Substitutions in a nanobody designed against a RovC-like domain

The target is the T6SS transcription factor RovC-like DNA binding domain-containing protein from Alphaproteobacteria.

Target sequence: MRTSAELDPDVADEAPTGDAITAYDEQHFVTYLRLLDAKAENADWKEVARIVLHRDPVAEELRSYRCWQSHLERAQWLSREGYKRLLEQAAANNA

Starting nanobody, numbered sequentially along the chain: EVQLLESGGGEVQPGGSLRLSCAASGFTVSDYYMSWYRQAPGKQREWVSVINKDGITHYAESVKGRFTISRDNAKNTLYLQMSSLRAEDTAVYYCTSLKTKSWRDPRLLHYWGQGTLVTVKP

A model of the two together, with the target as the first chain:
């Protein structure tokens, strides 16, 4: 079961790195999908940081940019190599 | 109204081929992550393949090299070309679609078809 809080969680200042899928990644699956969608639509990163990442780019531009950049890079990695593992894990857990 | 209508299932001999189709209505398939799942009798549902919105494909290890996912955007249809079929591929195959409503709205739109049975004779 997914609630509104689970679909729009708060985020860390920077996304995980490395080649292993983490619990943080699993908790932020929808966040990553939203970032990829926004990138495909050429959305303004400041708007994305505010709405998707719950950051204030007016007050904290550099912190917000790093948050956006790191999470977008992670989402792109997951989309190419990690997404199938997240889907396999989700299917197994939902059985 | 959203619908996913699978077809193309049936009985096949080991080593045979089948092409599954999933006709979608109520949404555009290229806007979604489109996937195939399967469920064998008495087993948990398992992911088979996905085609991302940008056309990049991924496969479960058990089907890699034997199955090909594709879509026809003009027909709004998802396909699974299955070849070199084995007894362990026997299952009900489900077409699914997934996206957020928009990047501004975190709610998921996740739809499932009714499934189509593939039986590979021992």
């Amino acid at each position: 079961m997914r609630t509104s809080a689970e679909l729009d969680p708060d985020v860390a200042d920077e996304a995980p790195t490395g080649d292993a899928i983490t619990a943080y990644d699993e908790q932020h699956f929808v966040t990553y999908l939203r970032l990829l969608d926004a990138k495909a639509e050429n959305a303004d990163w400041k708007e994305v940081a505010r709405i998707v990442l719950h950051r204030d780019p007016v007050a904290e531009e550099l912190r917000s940019y790093r948050c956006w950049q790191s999470h977008l890079e992670r989402a792109q990695w997951l989309s190419r190599e990690g997404y199938k593992r997240l889907l396999e894990q989700a299917a197994a857990n939902n059985a | 109204e959203v619908q996913l209508l699978e077809s193309g299932g049936g009985e096949v001999q080991p080593g045979g081929s089948l092409r599954l189709s999933c006709a979608a209505s109520g949404f555009t398939v290229s806007d979604y992550y489109m996937s195939w799942y399967r469920q064998a009798p008495g087993k948990q549902r398992e992911w088979v393949s996905v085609i991302n919105k940008d056309g990049i494909t991924h496969y479960a290890e058990s089907v890699k090299g034997r199955f090909t996912i594709s879509r026809d955007n003009a027909k709004n249809t998802l396909y699974l070309q299955m070849s070199s079929l084995r007894a362990e591929d026997t299952a009900v195959y489900y077409c699914t679609s997934l996206k957020t409503k928009s990047w501004r709205d975190p709610r998921l739109l996740h739809y499932w078809g009714q499934g189509t049975l593939v039986t590979v004779k021992p």

All structures and outcomes here are computed predictions, and none has been tested by experiment.

1. L98F+P106I, both in the binder's CDR3, is predicted to bind far worse than the starting design. Binder L98 starts with no stable contact, whereas P106 rests against target L7, D8 and R34. The variant cannot be placed reliably on the target, so its contacts offer no explanation. The starting design remains the current lead.

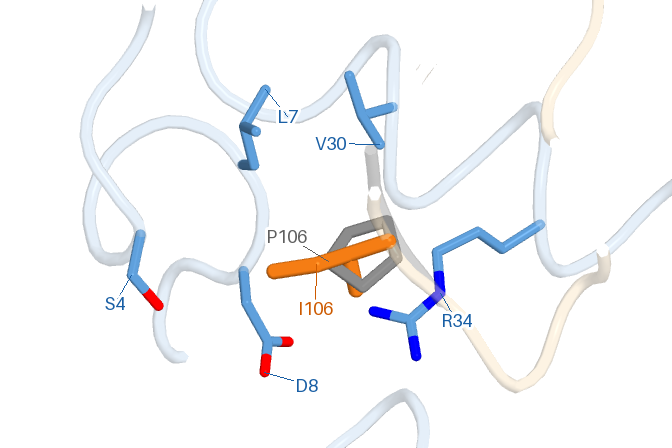
P106I near target S4, L7, D8, V30 and R34, with the old side chain gray, the new one orange and target residues blue. Only one of the repeated predictions is pictured each time, with dashes for its possible hydrogen bonds; the description keeps to bonds found in a majority of the models.

2. N52Q+L98F is favored by the calculation. In CDR2, Q52 keeps the asparagine's hydrogen bonds to target S79, including one to its backbone, and the longer side chain also reaches target Y83. Binder F98 meets target F29 and L33, suggesting that the ring covers a hydrophobic patch the leucine missed. Either substitution could supply the gain, and both pass into the current lead.

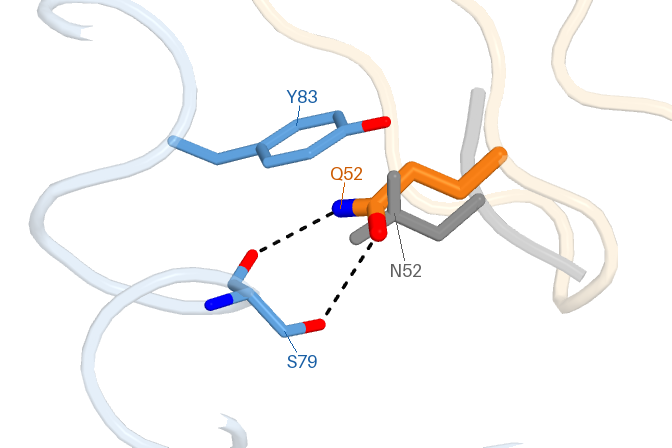
N52Q with target S79 and Y83.

3. S102W+P106M is far inferior by the score. Binder position 102 merely trades a glancing contact with target R34 for one with E41. M106 touches target S4, L7 and D8 but gives up the proline's contact with R34. Elsewhere, binder Y37, F98 and L108 lose target A91, F29 and L7, respectively, so the disturbance seems to spread beyond the substituted sites.

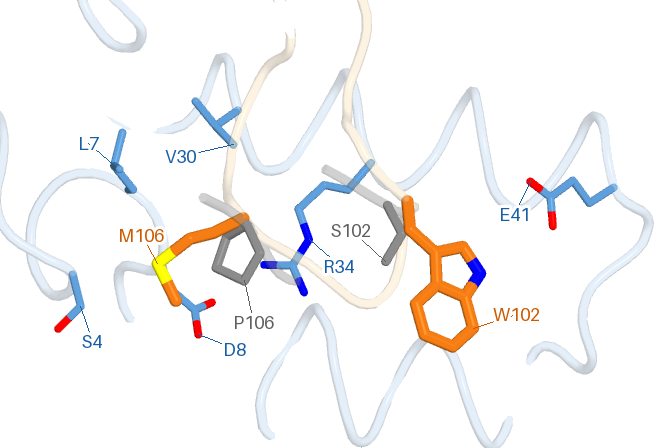
S102W+P106M among target S4, L7, D8, V30, R34 and E41.

4. The calculation strongly disfavors Y33M+P106I. In the current lead, Y33 of CDR1 lies against target L33 and Y83, and binder P106 against target L7 and R34. No dependable complex emerges for the variant. P106I has now fared badly with two different partners, which casts suspicion on it, although losing the tyrosine ring may also matter.

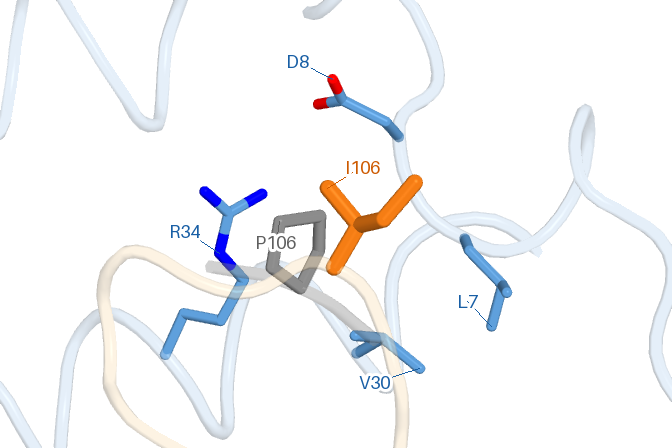
P106I beside target L7, D8, V30 and R34.

5. Q52F+I56S, both in CDR2, is predicted to bind much worse. Binder Q52 hydrogen-bonds to target S79 and touches Y83, while binder I56 only grazes target R80. A phenylalanine side chain cannot make those hydrogen bonds. That is a plausible cost, but the variant's placement is too uncertain to confirm it.

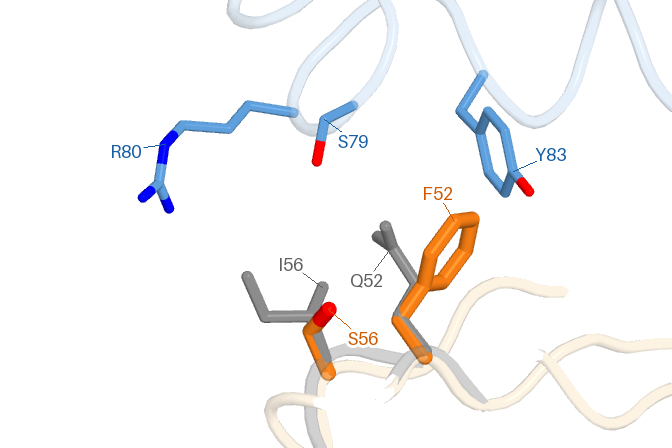
Q52F+I56S laid onto the current lead's pose, near target S79, R80 and Y83.

6. H58L+T100V is superior by the score and becomes the current lead. Binder position 58 exchanges a hydrogen bond to the backbone of target S79 for packing against Y83. Binder V100 gives up the threonine's hydrogen bond to target D37, keeps L33 and adds V30. Binder Q52 and R104 each lose a hydrogen bond too. Nonpolar packing apparently outweighs these polar losses, though the share of each substitution is unknown.

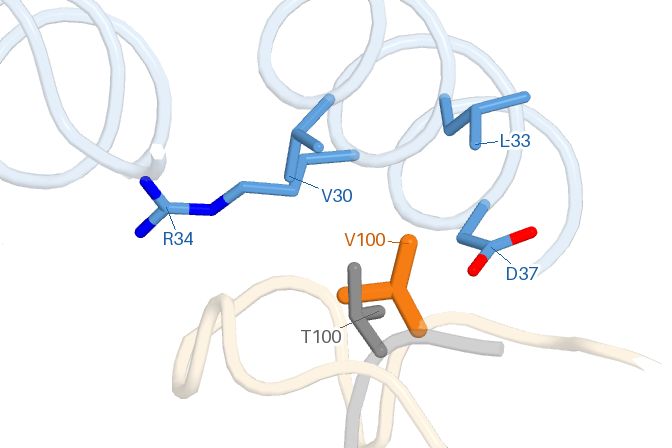
T100V with target V30, L33, R34 and D37.

7. F98V+R104H is predicted to bind worse. Binder F98 contacts target F29, L33 and L87, and the short valine holds none of them. Binder H104 gains a backbone hydrogen bond to target R34 but lacks the arginine's salt bridge to E47 and packing against I51. Either loss could explain the result, despite a new contact between binder V100 and target R34.

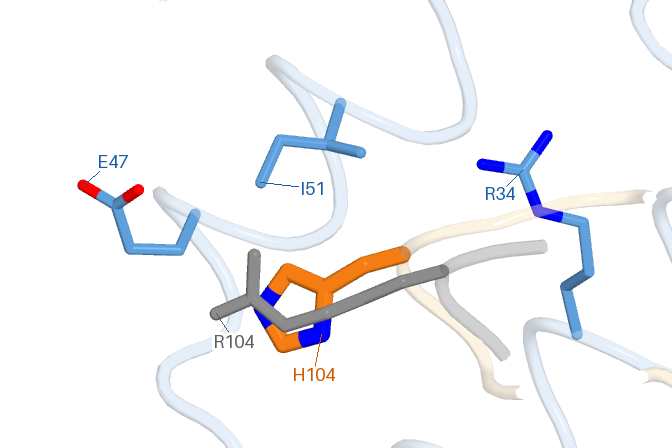
R104H near target R34, E47 and I51.

8. Y33L+L58D is about level by the score, so the current lead is kept. The leucine at binder position 33 contacts target L87 in place of target L33 and Y83. Binder D58 leaves target Y83 and only brushes K84, to which the backbone of binder Y59 now hydrogen-bonds. These two positions seem tolerant, unless the substitutions offset each other.

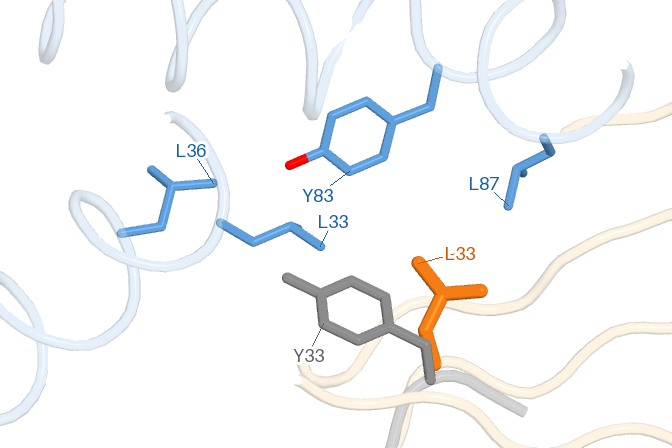
Binder Y33L among target L33, L36, Y83 and L87.

9. W103I+P106D is heavily disfavored by the calculation. Binder W103 sits among target R34, D37, A38, A43, E47, V48, I51 and V52, with its backbone hydrogen-bonded to R34. Isoleucine is probably too small to fill this largely nonpolar pocket, while aspartate brings a charge to where the proline meets target L7. With no reliable pose for the variant, both explanations remain conjecture.

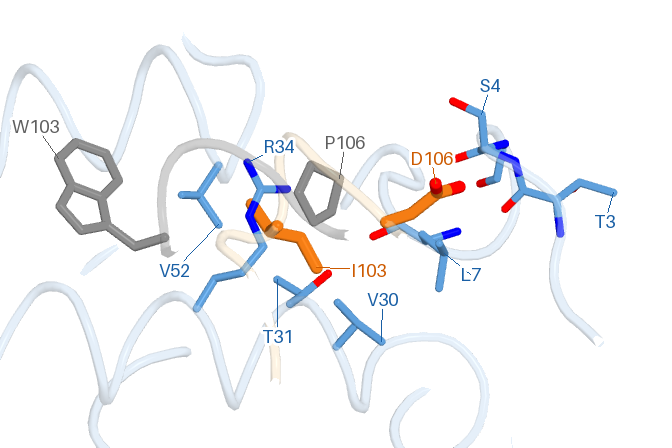
W103I+P106D laid onto the current lead's pose, with target residues including L7, V30, R34 and V52.

10. For K53H+P106Q, predicted binding is much worse. The salt bridge from binder K53 to target D37 becomes a hydrogen bond from the mostly neutral histidine. Binder Q106 lies against target I51 instead of L7 and R34. The nanobody adopts a different pose, suggesting that one or both original residues help set its orientation.

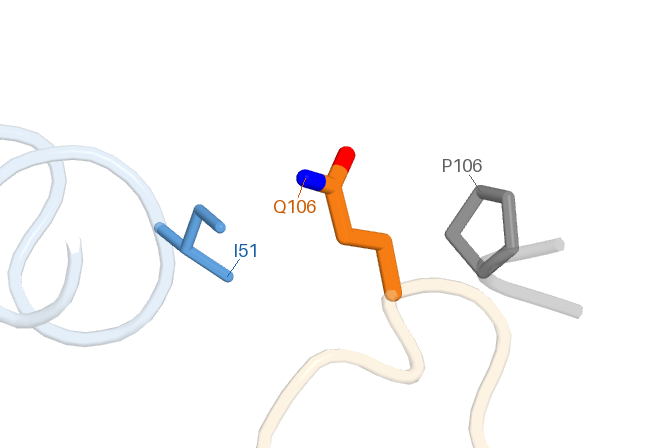
P106Q near target I51, with the earlier binder laid onto the variant's pose.

11. R104N+P106N proves far inferior by the score. The substitutions remove the binder arginine that pairs with target E47 and leans on I51, along with the proline beside target L7 and R34. Asparagine has neither the former's charge and reach nor the latter's rigidity. The modelled complex is too uncertain to show which matters more.

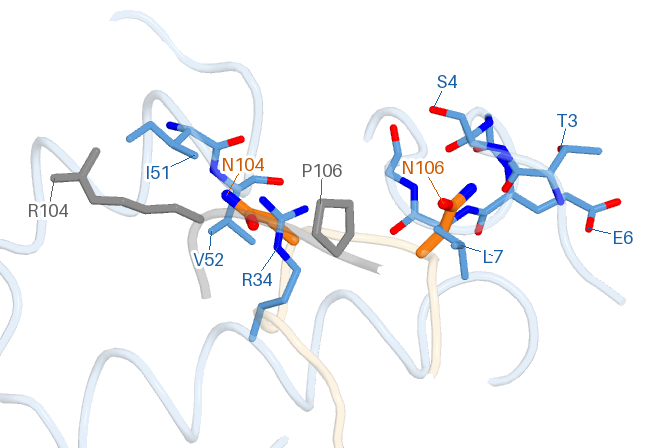
R104N+P106N laid onto the current lead's pose, with target residues including L7, D8, R34 and I51.

12. Y59A+F98Y is predicted to bind far worse. Binder Y98 retains target L33 but loses F29 and L87, and binder V100 loses target V30. The added hydroxyl may suit this hydrophobic patch poorly. Binder Y59 only skims target K84 and alanine makes no stable contact, but the tyrosine could support the nanobody's own structure, so F98Y cannot take all the blame.

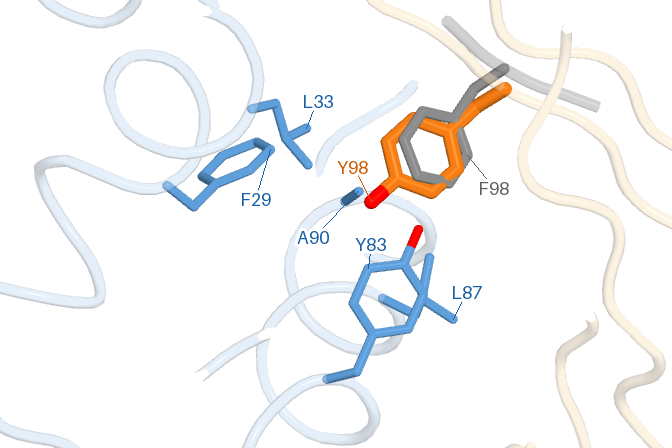
F98Y among target F29, L33, Y83, L87 and A90.

13. The calculation favors K99R+H110F, and both CDR3 substitutions join the current lead. Binder R99 just reaches target D37, where the lysine had no lasting contact, and neither residue at binder position 110 engages the target steadily. The contacts do not explain this gain.

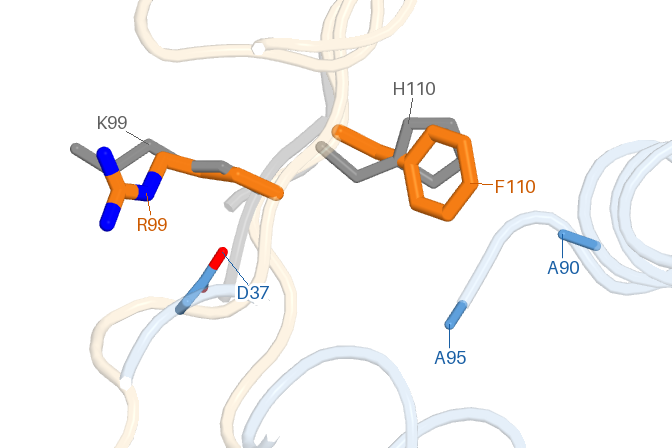
K99R+H110F with target D37, A90 and A95.

14. By the score, Q52N+F110D is much inferior. The nanobody sits differently: binder position 52 leaves target S79 to touch L33 and hydrogen-bond to D37, and binder D110 forms a salt bridge with target R2. Asparagine was compatible with the original pose in the starting design, so the new negative charge may drive the move. A new salt bridge need not mean a better interface.

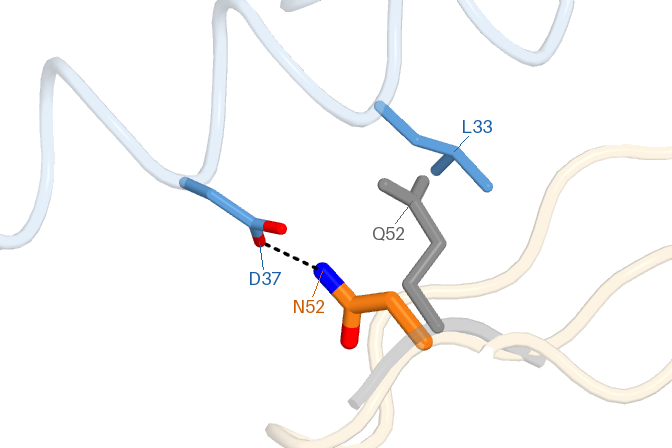
Q52N near target L33 and D37, with the earlier binder laid onto the variant's pose.

15. K53V+F98L is strongly disfavored by the calculation. Binder V53 loses the salt bridge to target D37, and binder L98 touches target F29 instead of L87. Binder R99 takes up a salt bridge with D37, V100 moves from target V30 toward R34 and D37, and binder R104 loses its packing against target E47. The replacement bridge apparently cannot make up for the combined losses.

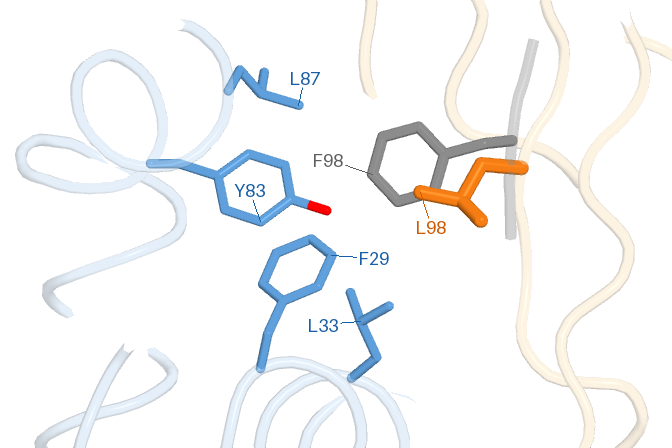
F98L beside target F29, L33, Y83 and L87.

16. V100W+W103K is predicted to bind much worse. Binder W100 takes over the pocket that held W103 and hydrogen-bonds to target E41, while binder K103 finds no stable partner. The pose shifts: binder R107 gains target L7, but binder Y33 and Q52 lose target L33 and S79. Filling the pocket from another loop position seems to pull the remaining interface out of register.

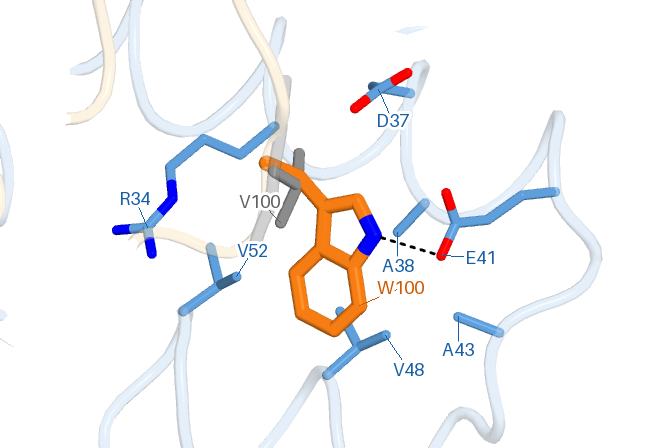
V100W among target R34, D37, A38, E41, A43, V48 and V52, with the earlier binder laid onto the variant's pose.

17. L58Q+P106E comes out far inferior by the score. Binder Q58 still lies against target Y83. Binder E106 keeps target L7 and R34 and hydrogen-bonds to S4, but sits close to the negatively charged D8, probably causing repulsion. Binder V100 and R104 gain contacts with target R34, yet V100 loses target V30 and binder E61 loses its salt bridge to target K84.

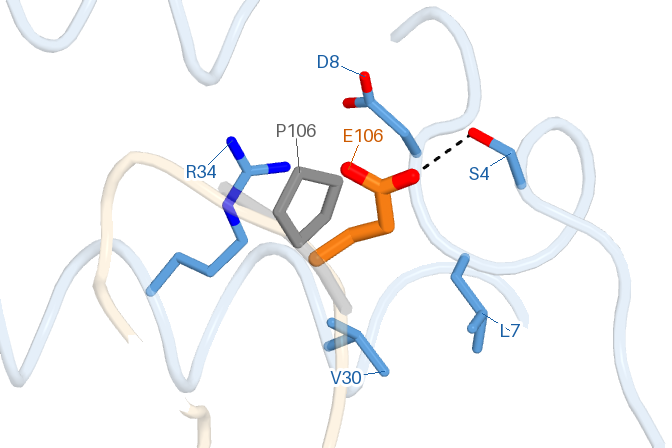
P106E with target S4, L7, D8, V30 and R34.

The best design is variant 13, which carries N52Q+H58L+L98F+K99R+T100V+H110F. It is predicted to bind far better than the starting design, and its interface is modelled with confidence.

Final sequence: EVQLLESGGGEVQPGGSLRLSCAASGFTVSDYYMSWYRQAPGKQREWVSVIQKDGITLYAESVKGRFTISRDNAKNTLYLQMSSLRAEDTAVYYCTSFRVKSWRDPRLLFYWGQGTLVTVKP

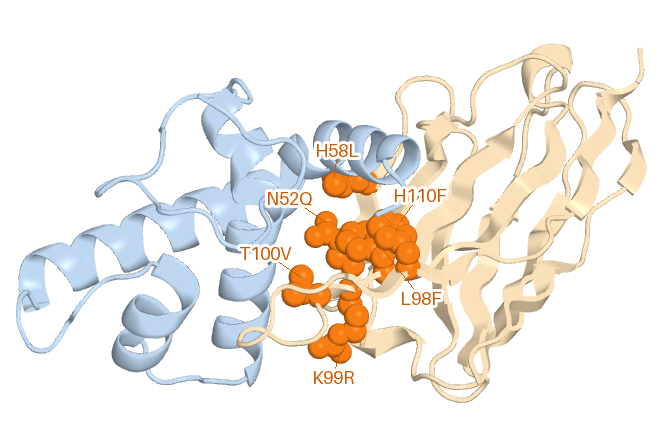
The whole final complex, with the target pale blue, the binder pale orange and side chains that differ from the start as orange spheres.

For this target, the predictions favor a CDR3 with tryptophan at position 103, seated among target R34, A38, A43, E47, V48, I51 and V52, and proline at 106, against target L7 and R34. Every variant lacking that proline fares far worse, perhaps because it shapes the loop, although each also carries a second substitution. Nonpolar side chains are favored at binder 98 and 100: phenylalanine by target L87, and valine against target V30 and L33. Binder Y37, W47 and V50 cover the target helix from K84 to A91.

Around this core, the favored designs pair binder K53 and R104 with the acidic target residues D37 and E47, and hydrogen-bond binder Q52 to the backbone of target S79. Binder positions 33 and 58 appear more forgiving, while R99 and F110 help as a pair for no evident reason. The predictions argue against moving the tryptophan, shrinking F98 or adding a hydroxyl to it, removing the positive charges at 53 and 104, and replacing P106, including with an acid that faces target D8.